Client: The target is a DUF2262 domain-containing protein from Burkholderiales: MDHPVLGRLEPDPQISGELAGSVTLNGATIELRIEPGEDTLEATLASASHAVTSLADLDARCRALAAAEFLGSYNSDWRFGARDQADGTTETFEKPLLDAAGFAAALQPVALDVRGARSLGLSYGDGDMFWGHWVRVGSFDGPGFEDTHVSLEG
The starting nanobody is: QVQLVESGGGLVQAGASLRLSCAASGSISDDDDYVMGWYRQAPGKQRELVAAIRDKKGERNYADSVKGRFTISRDRAKNMVYLQMNSLKPEDTAVYYCNFYLILEPYGEDSWGQGTQVTVSS

Here is the predicted structure of the unmutated complex.
Amino acid sequence: MDHPVLGRLEPDPQISGELAGSVTLNGATIELRIEPGEDTLEATLASASHAVTSLADLDARCRALAAAEFLGSYNSDWRFGARDQADGTTETFEKPLLDAAGFAAALQPVALDVRGARSLGLSYGDGDMFWGHWVRVGSFDGPGFEDTHVSLEG
Amino acid sequence: QVQLVESGGGLVQAGASLRLSCAASGSISDDDDYVMGWYRQAPGKQRELVAAIRDKKGERNYADSVKGRFTISRDRAKNMVYLQMNSLKPEDTAVYYCNFYLILEPYGEDSWGQGTQVTVSS
């Protein structure tokens, strides 16, 4: 289907009931996923259109929420590692200590998902901070993002 | 798609050691880039990272609170991951969960075991 705001949407070849498309965020193309669930397709598309219209603002808010949730544990735990060497010794390594701005800048937006009229989220590649987890910032109250959840997802 | 079964928990005194085991089964490709590890959750607290190991590179990560006391290891042929816990403290009391995830898998979810209780008495 073609949507005036969301562009071309096609059924997902692997996930029944899901539509797939793409949107532009700050010059980059990211994935768009739409699933009505128990809501109408029309209500779901309206929620998606609202989110896409304000996507740059939503992105900035999501990066700040992700930093608020995970910057501390990144600096204290996730940035450290160890690897075994050929000579039988163990090499430790550390990734950079970050501030909130550095953390937010390291996230790489990859997808917007919209589920029904009230649930949506932005997912980010982790910028090598969380050992290959996605960072997802979700809302349970639509594009207003007043009731949010931030998670590491694999 | 991946099932995880933990074992090795129990009740021990402070200063003792335990070894946790996690068996993974299901659809794991030789080409997959994945992490296995251990998290723990004490009553009234959030689940927290304990240790992780990346399969392909063998790189390991430890929470600061267990560094030097716990060691994660892997038997790739048996699809097992182990957590050797030495110098146990009452603060280590928690349910320990085995964890699996694919590196940078969009819309994927971590796989979790059902947990094994570790109780450390003073």
Where do they meet?

Consultant: On a target surface including helix residues D77 and W78, the strand F80 to D84, the loop W131 to H133, and the terminal G154. Nanobody numbering is sequential; mutated residues are always the binder's, and their contact partners the target's. All structures and effects here come from prediction and may not reflect real binding.

Client: In CDR3, Y107 rests against R33 and A111. What does Y107->F do?

Consultant: Predicted affinity decreases, so the start remains the baseline. With no reliable pose, the cost of removing the hydroxyl is unexplained.

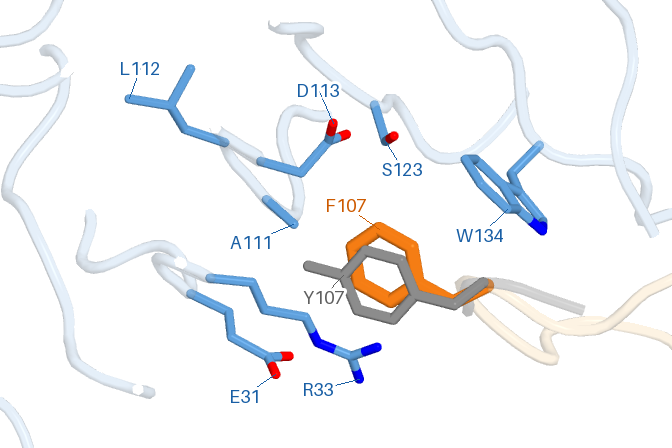
Y107->F near target R33 and A111, with the old side chain gray, the new orange and target residues blue. Each close-up shows one of several predicted models, with close polar atoms joined by dashes; a bond that most other predictions lack is treated as absent in the text.

Client: And N61->Y/L102->I? N61, in CDR2, hydrogen-bonds to the D77 and F80 backbones and touches W131; L102 grazes G132 and G154.

Consultant: Predicted binding is much weaker, with no dependable pose. Losing asparagine's hydrogen bonds may matter, but the mutations can't be separated.

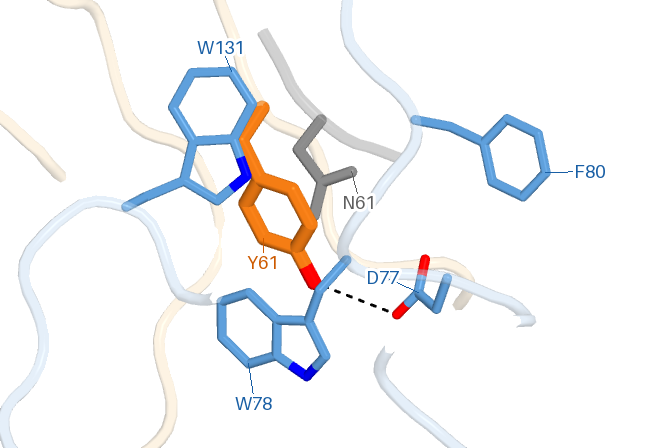
N61->Y with target D77, F80 and W131.

Client: D110, in CDR3, hydrogen-bonds to H133 and the G154 backbone. What about D110->V?

Consultant: That is expected to hurt badly, and placement becomes uncertain. Valine's side chain cannot form those bonds, which this baseline probably needs.

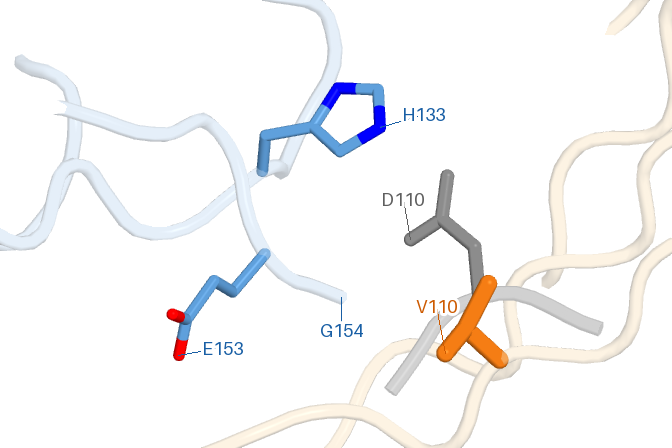
D110->V, laid onto the earlier pose, with target H133 and G154.

Client: E59, in CDR2, forms a salt bridge with R83 and touches F93 and W131. How does E59->I/D110->E fare?

Consultant: Predicted affinity falls steeply, without a trustworthy pose. Isoleucine cannot pair with R83, and the longer acid at 110 may misplace its charge; either could be responsible.

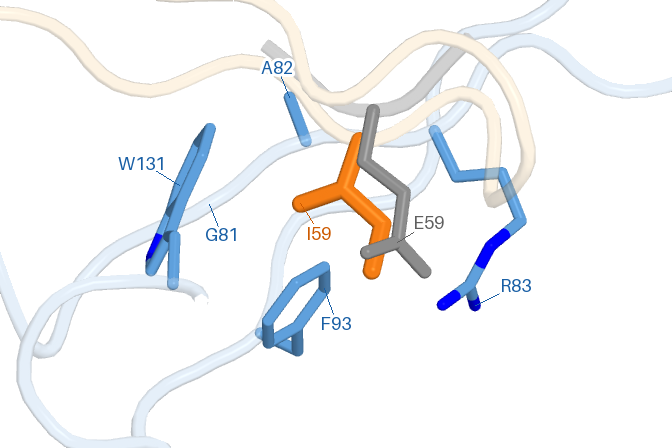
E59->I with target R83, F93 and W131.

Client: R60 shares a backbone hydrogen bond with A82 and a salt bridge with D84. Suppose R60->Y/Y107->F?

Consultant: Predicted affinity increases, making this the baseline. Y60 keeps the backbone bond, lies along A82, R83 and D84, and hydrogen-bonds to D84. F107 contacts A111 and W134. Since Y107->F alone was unfavorable, the tyrosine's broader contact with the strand plausibly helps, though the mutations may cooperate.

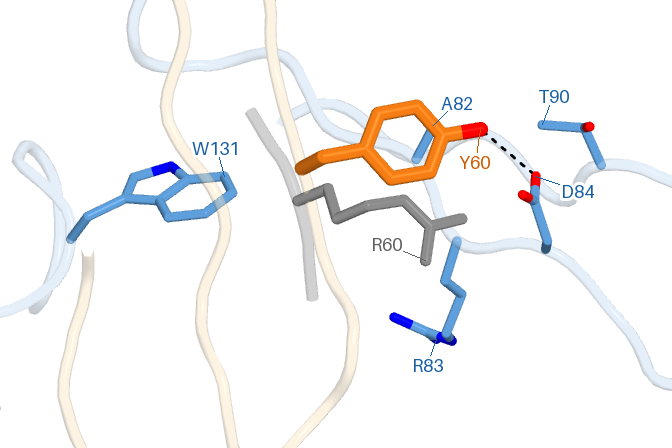
R60->Y with target A82, R83 and D84.

Client: V35, in CDR1, only just reaches W131. What happens with V35->L?

Consultant: The predicted effect is positive, and we keep it. L35 packs against W131, its extra length probably closing a gap beside the ring. CDR3 contacts also shift, with binder Y101 now bonding to the backbone of G132 instead of W131.

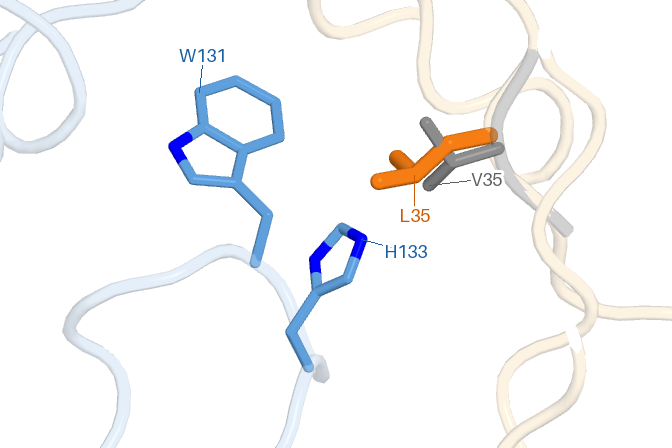
V35->L with target W131 and H133.

Client: What of E59->R/Y60->R, replacing the partners of R83 and D84?

Consultant: Predicted binding is far weaker, and no convincing pose emerges. R59 would face the like-charged R83 while the ring at 60 disappears; both may contribute.

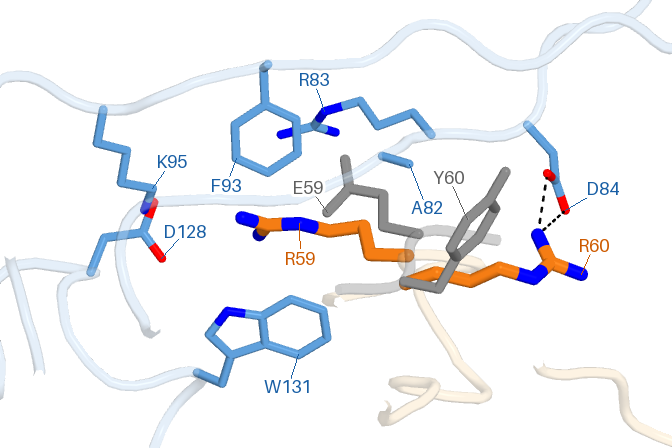
E59->R/Y60->R with target A82, R83 and D84.

Client: Besides bonding to G132, Y101 packs against it, H133 and G154. And Y101->L?

Consultant: Predicted affinity rises, giving a new baseline. Leucine keeps that packing without the hydrogen bond. Binder Y39 now hydrogen-bonds to H133, and binder I103 reaches G132, suggesting that a smaller nonpolar side chain lets its neighbors settle closer.

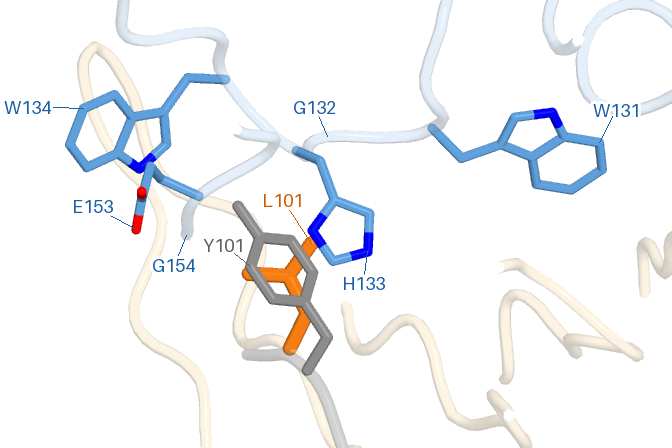
Y101->L with target G132, H133 and G154.

Client: N61 still bonds to the D77 and F80 backbones, while D110 now just touches G154. What about N61->E/D110->V?

Consultant: The predicted effect is strongly negative, with the pose unresolved. Glutamate lacks asparagine's hydrogen-bond donor and could repel D77, though this mutant doesn't isolate it.

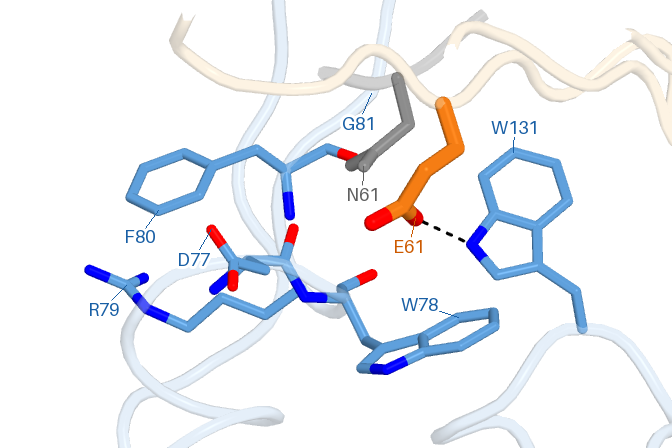
N61->E with target D77, F80 and W131.

Client: Y60 covers the strand from A82 to D84. How about Y60->E?

Consultant: Predicted affinity decreases sharply. No reliable pose results, but trading a ring for an acid beside D84 probably loses packing and adds repulsion.

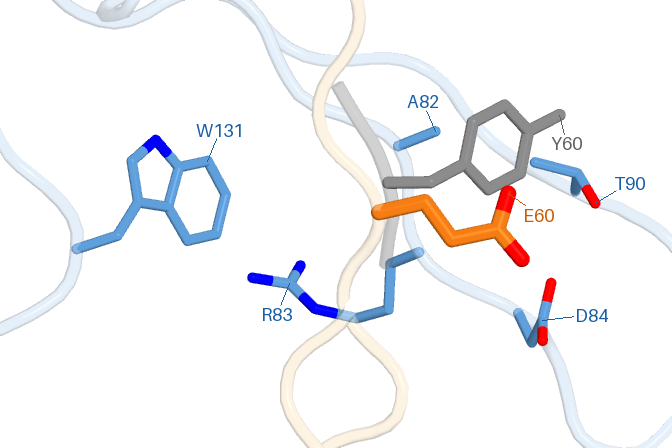
Y60->E with target A82, R83 and D84.

Client: R54, in CDR2, leans on W131, as does the backbone-bonding N61. What does R54->G/N61->I give?

Consultant: It is expected to hurt. G54 makes no lasting contact, and I61 touches D77, W78 and W131 without hydrogen bonds. The new packing apparently fails to cover the combined losses.

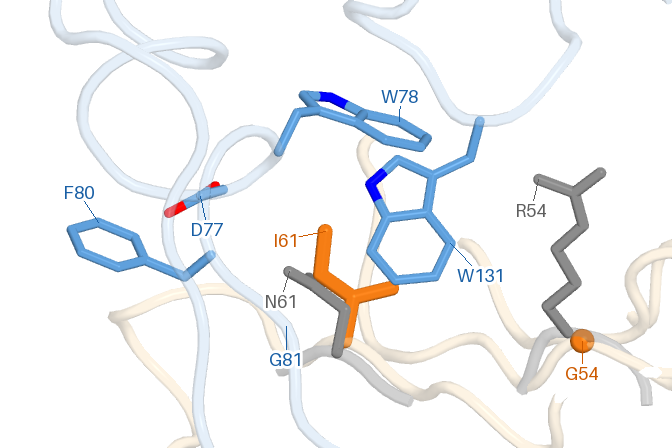
R54->G/N61->I with target D77, W78 and W131.

Client: And Y60->L/E109->R? Y60 spans the strand, while E109 merely brushes G154.

Consultant: Predicted affinity falls a long way. L60 holds only A82, and R109 finds no steady partner. Binder R54 gains a salt bridge with D128, but binder Q46 loses its bond to E69. Reduced strand coverage is a likely, unisolated cause.

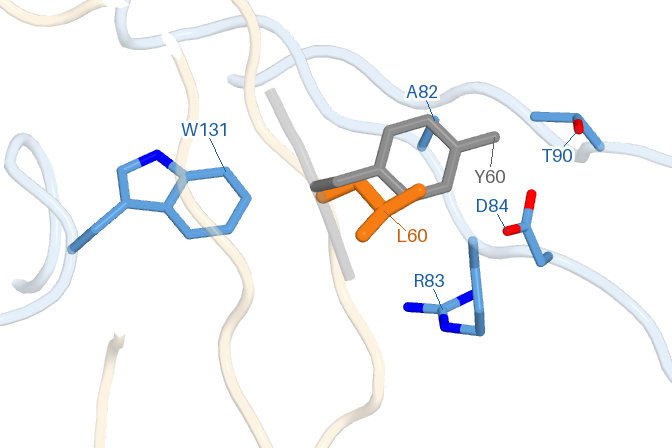
Y60->L with target A82, R83 and D84.

Client: With R54 against W131 and D110 against G154, what about R54->K/D110->V?

Consultant: Predicted binding is stronger, and both mutations enter the baseline. K54 keeps W131 and forms a salt bridge with D128. Binder V110 touches G154, whose backbone gains a bond from binder N99, while binder N61 loses its hydrogen bonds. Valine may be tolerable now because D110 had already stopped hydrogen-bonding, but neither mutation earns sole credit.

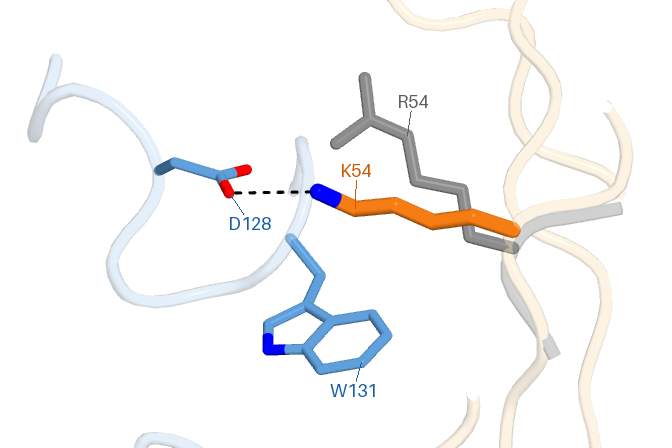
R54->K with target D128 and W131.

Client: E59 still pairs with R83, and Y60 with D84. How does E59->R/Y60->R fare on this baseline?

Consultant: Again it is expected to hurt greatly, leaving no credible pose. The same charge clash and lost ring probably apply.

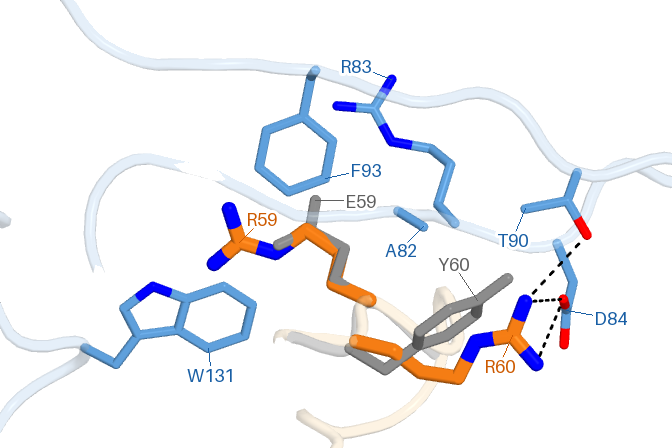
E59->R/Y60->R with target R83, D84 and F93.

Client: And Y60->R alone, at that same strand?

Consultant: Predicted affinity drops substantially. Arginine keeps the A82 backbone bond and forms a salt bridge with D84, but loses the ring's packing. Binder N61 regains its bonds, while binder K54 and N99 lose theirs. Covering this strand seems to matter more than pairing charges with D84.

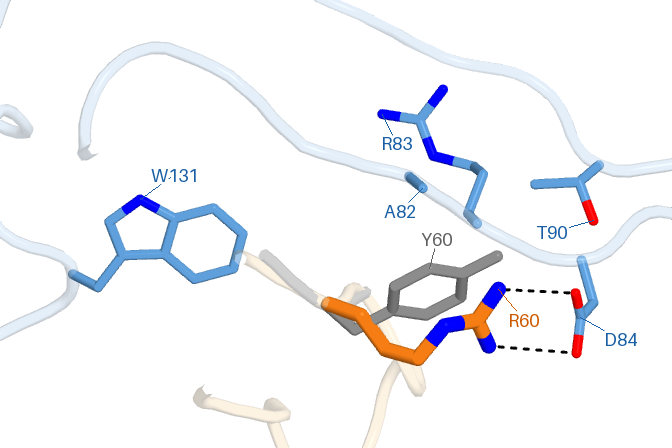
Y60->R with target A82, R83 and D84.

Client: N61 now touches only W131, and L101 contacts G132, H133 and G154. What about N61->Y/L101->Q?

Consultant: The predicted effect is heavily negative. Y61 bonds to D77 and packs against the target's W78 and W131, but Q101 retains only G132, adding a bond to its backbone. Like charges also approach: binder K54 and target K95, binder D64 and target D77. Repulsion and lost packing may outweigh the new bonds.

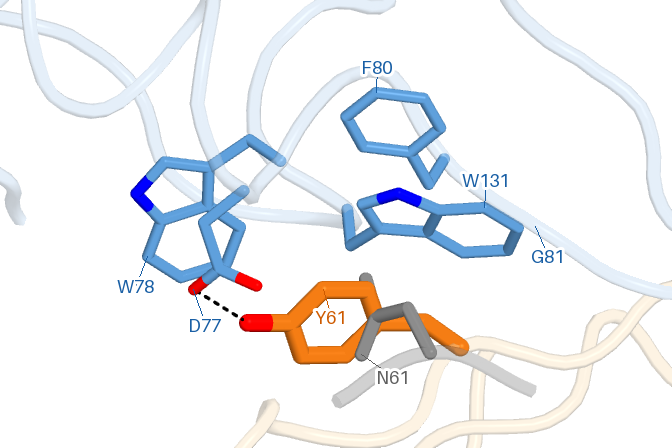
N61->Y with target D77, W78 and W131.

Client: F107 sits against the target's V110, A111, S123 and W134. What does F107->Y do?

Consultant: Predicted binding is weaker. Tyrosine loses A111 and S123, so the hydroxyl probably fits this patch poorly. The opposite preference in the starting design suggests that it depends on the surrounding residues.

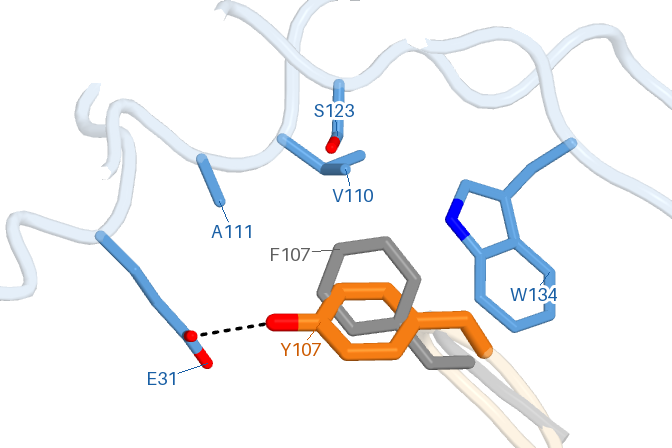
F107->Y with target V110, A111, S123 and W134.

Client: Binder V110 packs against G154. And V110->H?

Consultant: Predicted affinity decreases greatly. Histidine still touches G154, and binder W112 gains a bond to its backbone, but binder I103 leaves G132. The larger ring may disturb CDR3, though the contacts don't fully explain the drop.

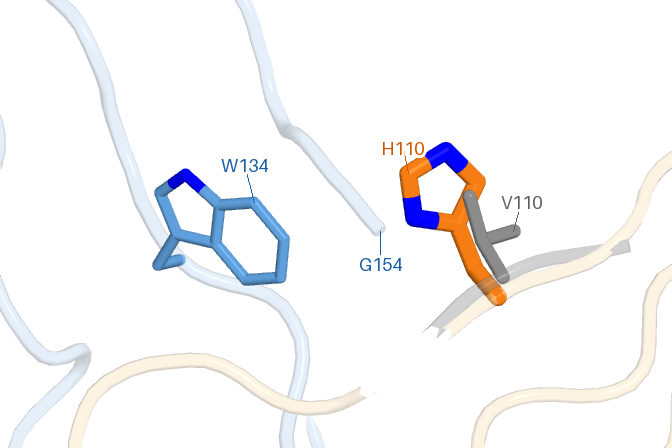
V110->H with target W134 and G154.

Client: Which design is best overall?

Consultant: The one carrying V35->L/R54->K/R60->Y/Y101->L/Y107->F/D110->V, with a confidently modelled interface and much stronger predicted binding than the start: QVQLVESGGGLVQAGASLRLSCAASGSISDDDDYLMGWYRQAPGKQRELVAAIKDKKGEYNYADSVKGRFTISRDRAKNMVYLQMNSLKPEDTAVYYCNFLLILEPFGEVSWGQGTQVTVSS

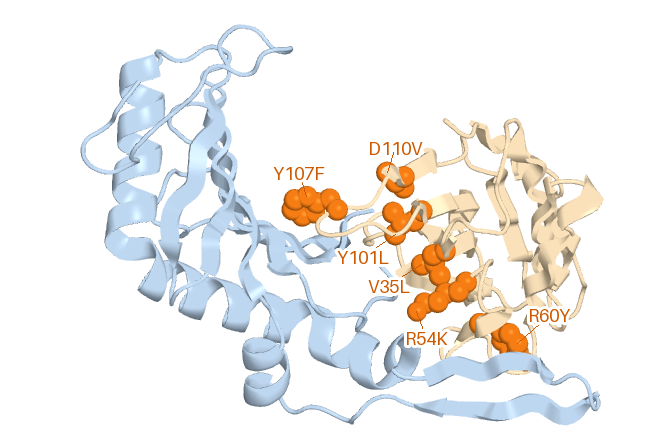
The final complex, with the target pale blue, the binder pale orange and changed side chains as orange spheres.

Client: So what does this target want from a binder?

Consultant: The predictions favor tyrosine at binder position 60, covering the target's A82 to D84 strand, beside glutamate at 59 for R83. They favor leucine at 35 against W131, and leucine at 101 against G132, H133 and G154. Framework Y39 and L49 cover the target's W78. In the final setting, phenylalanine suits 107, near target W134, and lysine at 54, reaching D128, works together with valine at 110.

They disfavor arginine, glutamate or leucine at 60, histidine at 110, and removing aspartate there while it still makes hydrogen bonds. Every mutant replacing binder E59 or N61 is expected to bind less well, although each carries another mutation. Above all, they favor preserving close packing and avoiding like charges near the target's R83, D84 and D77.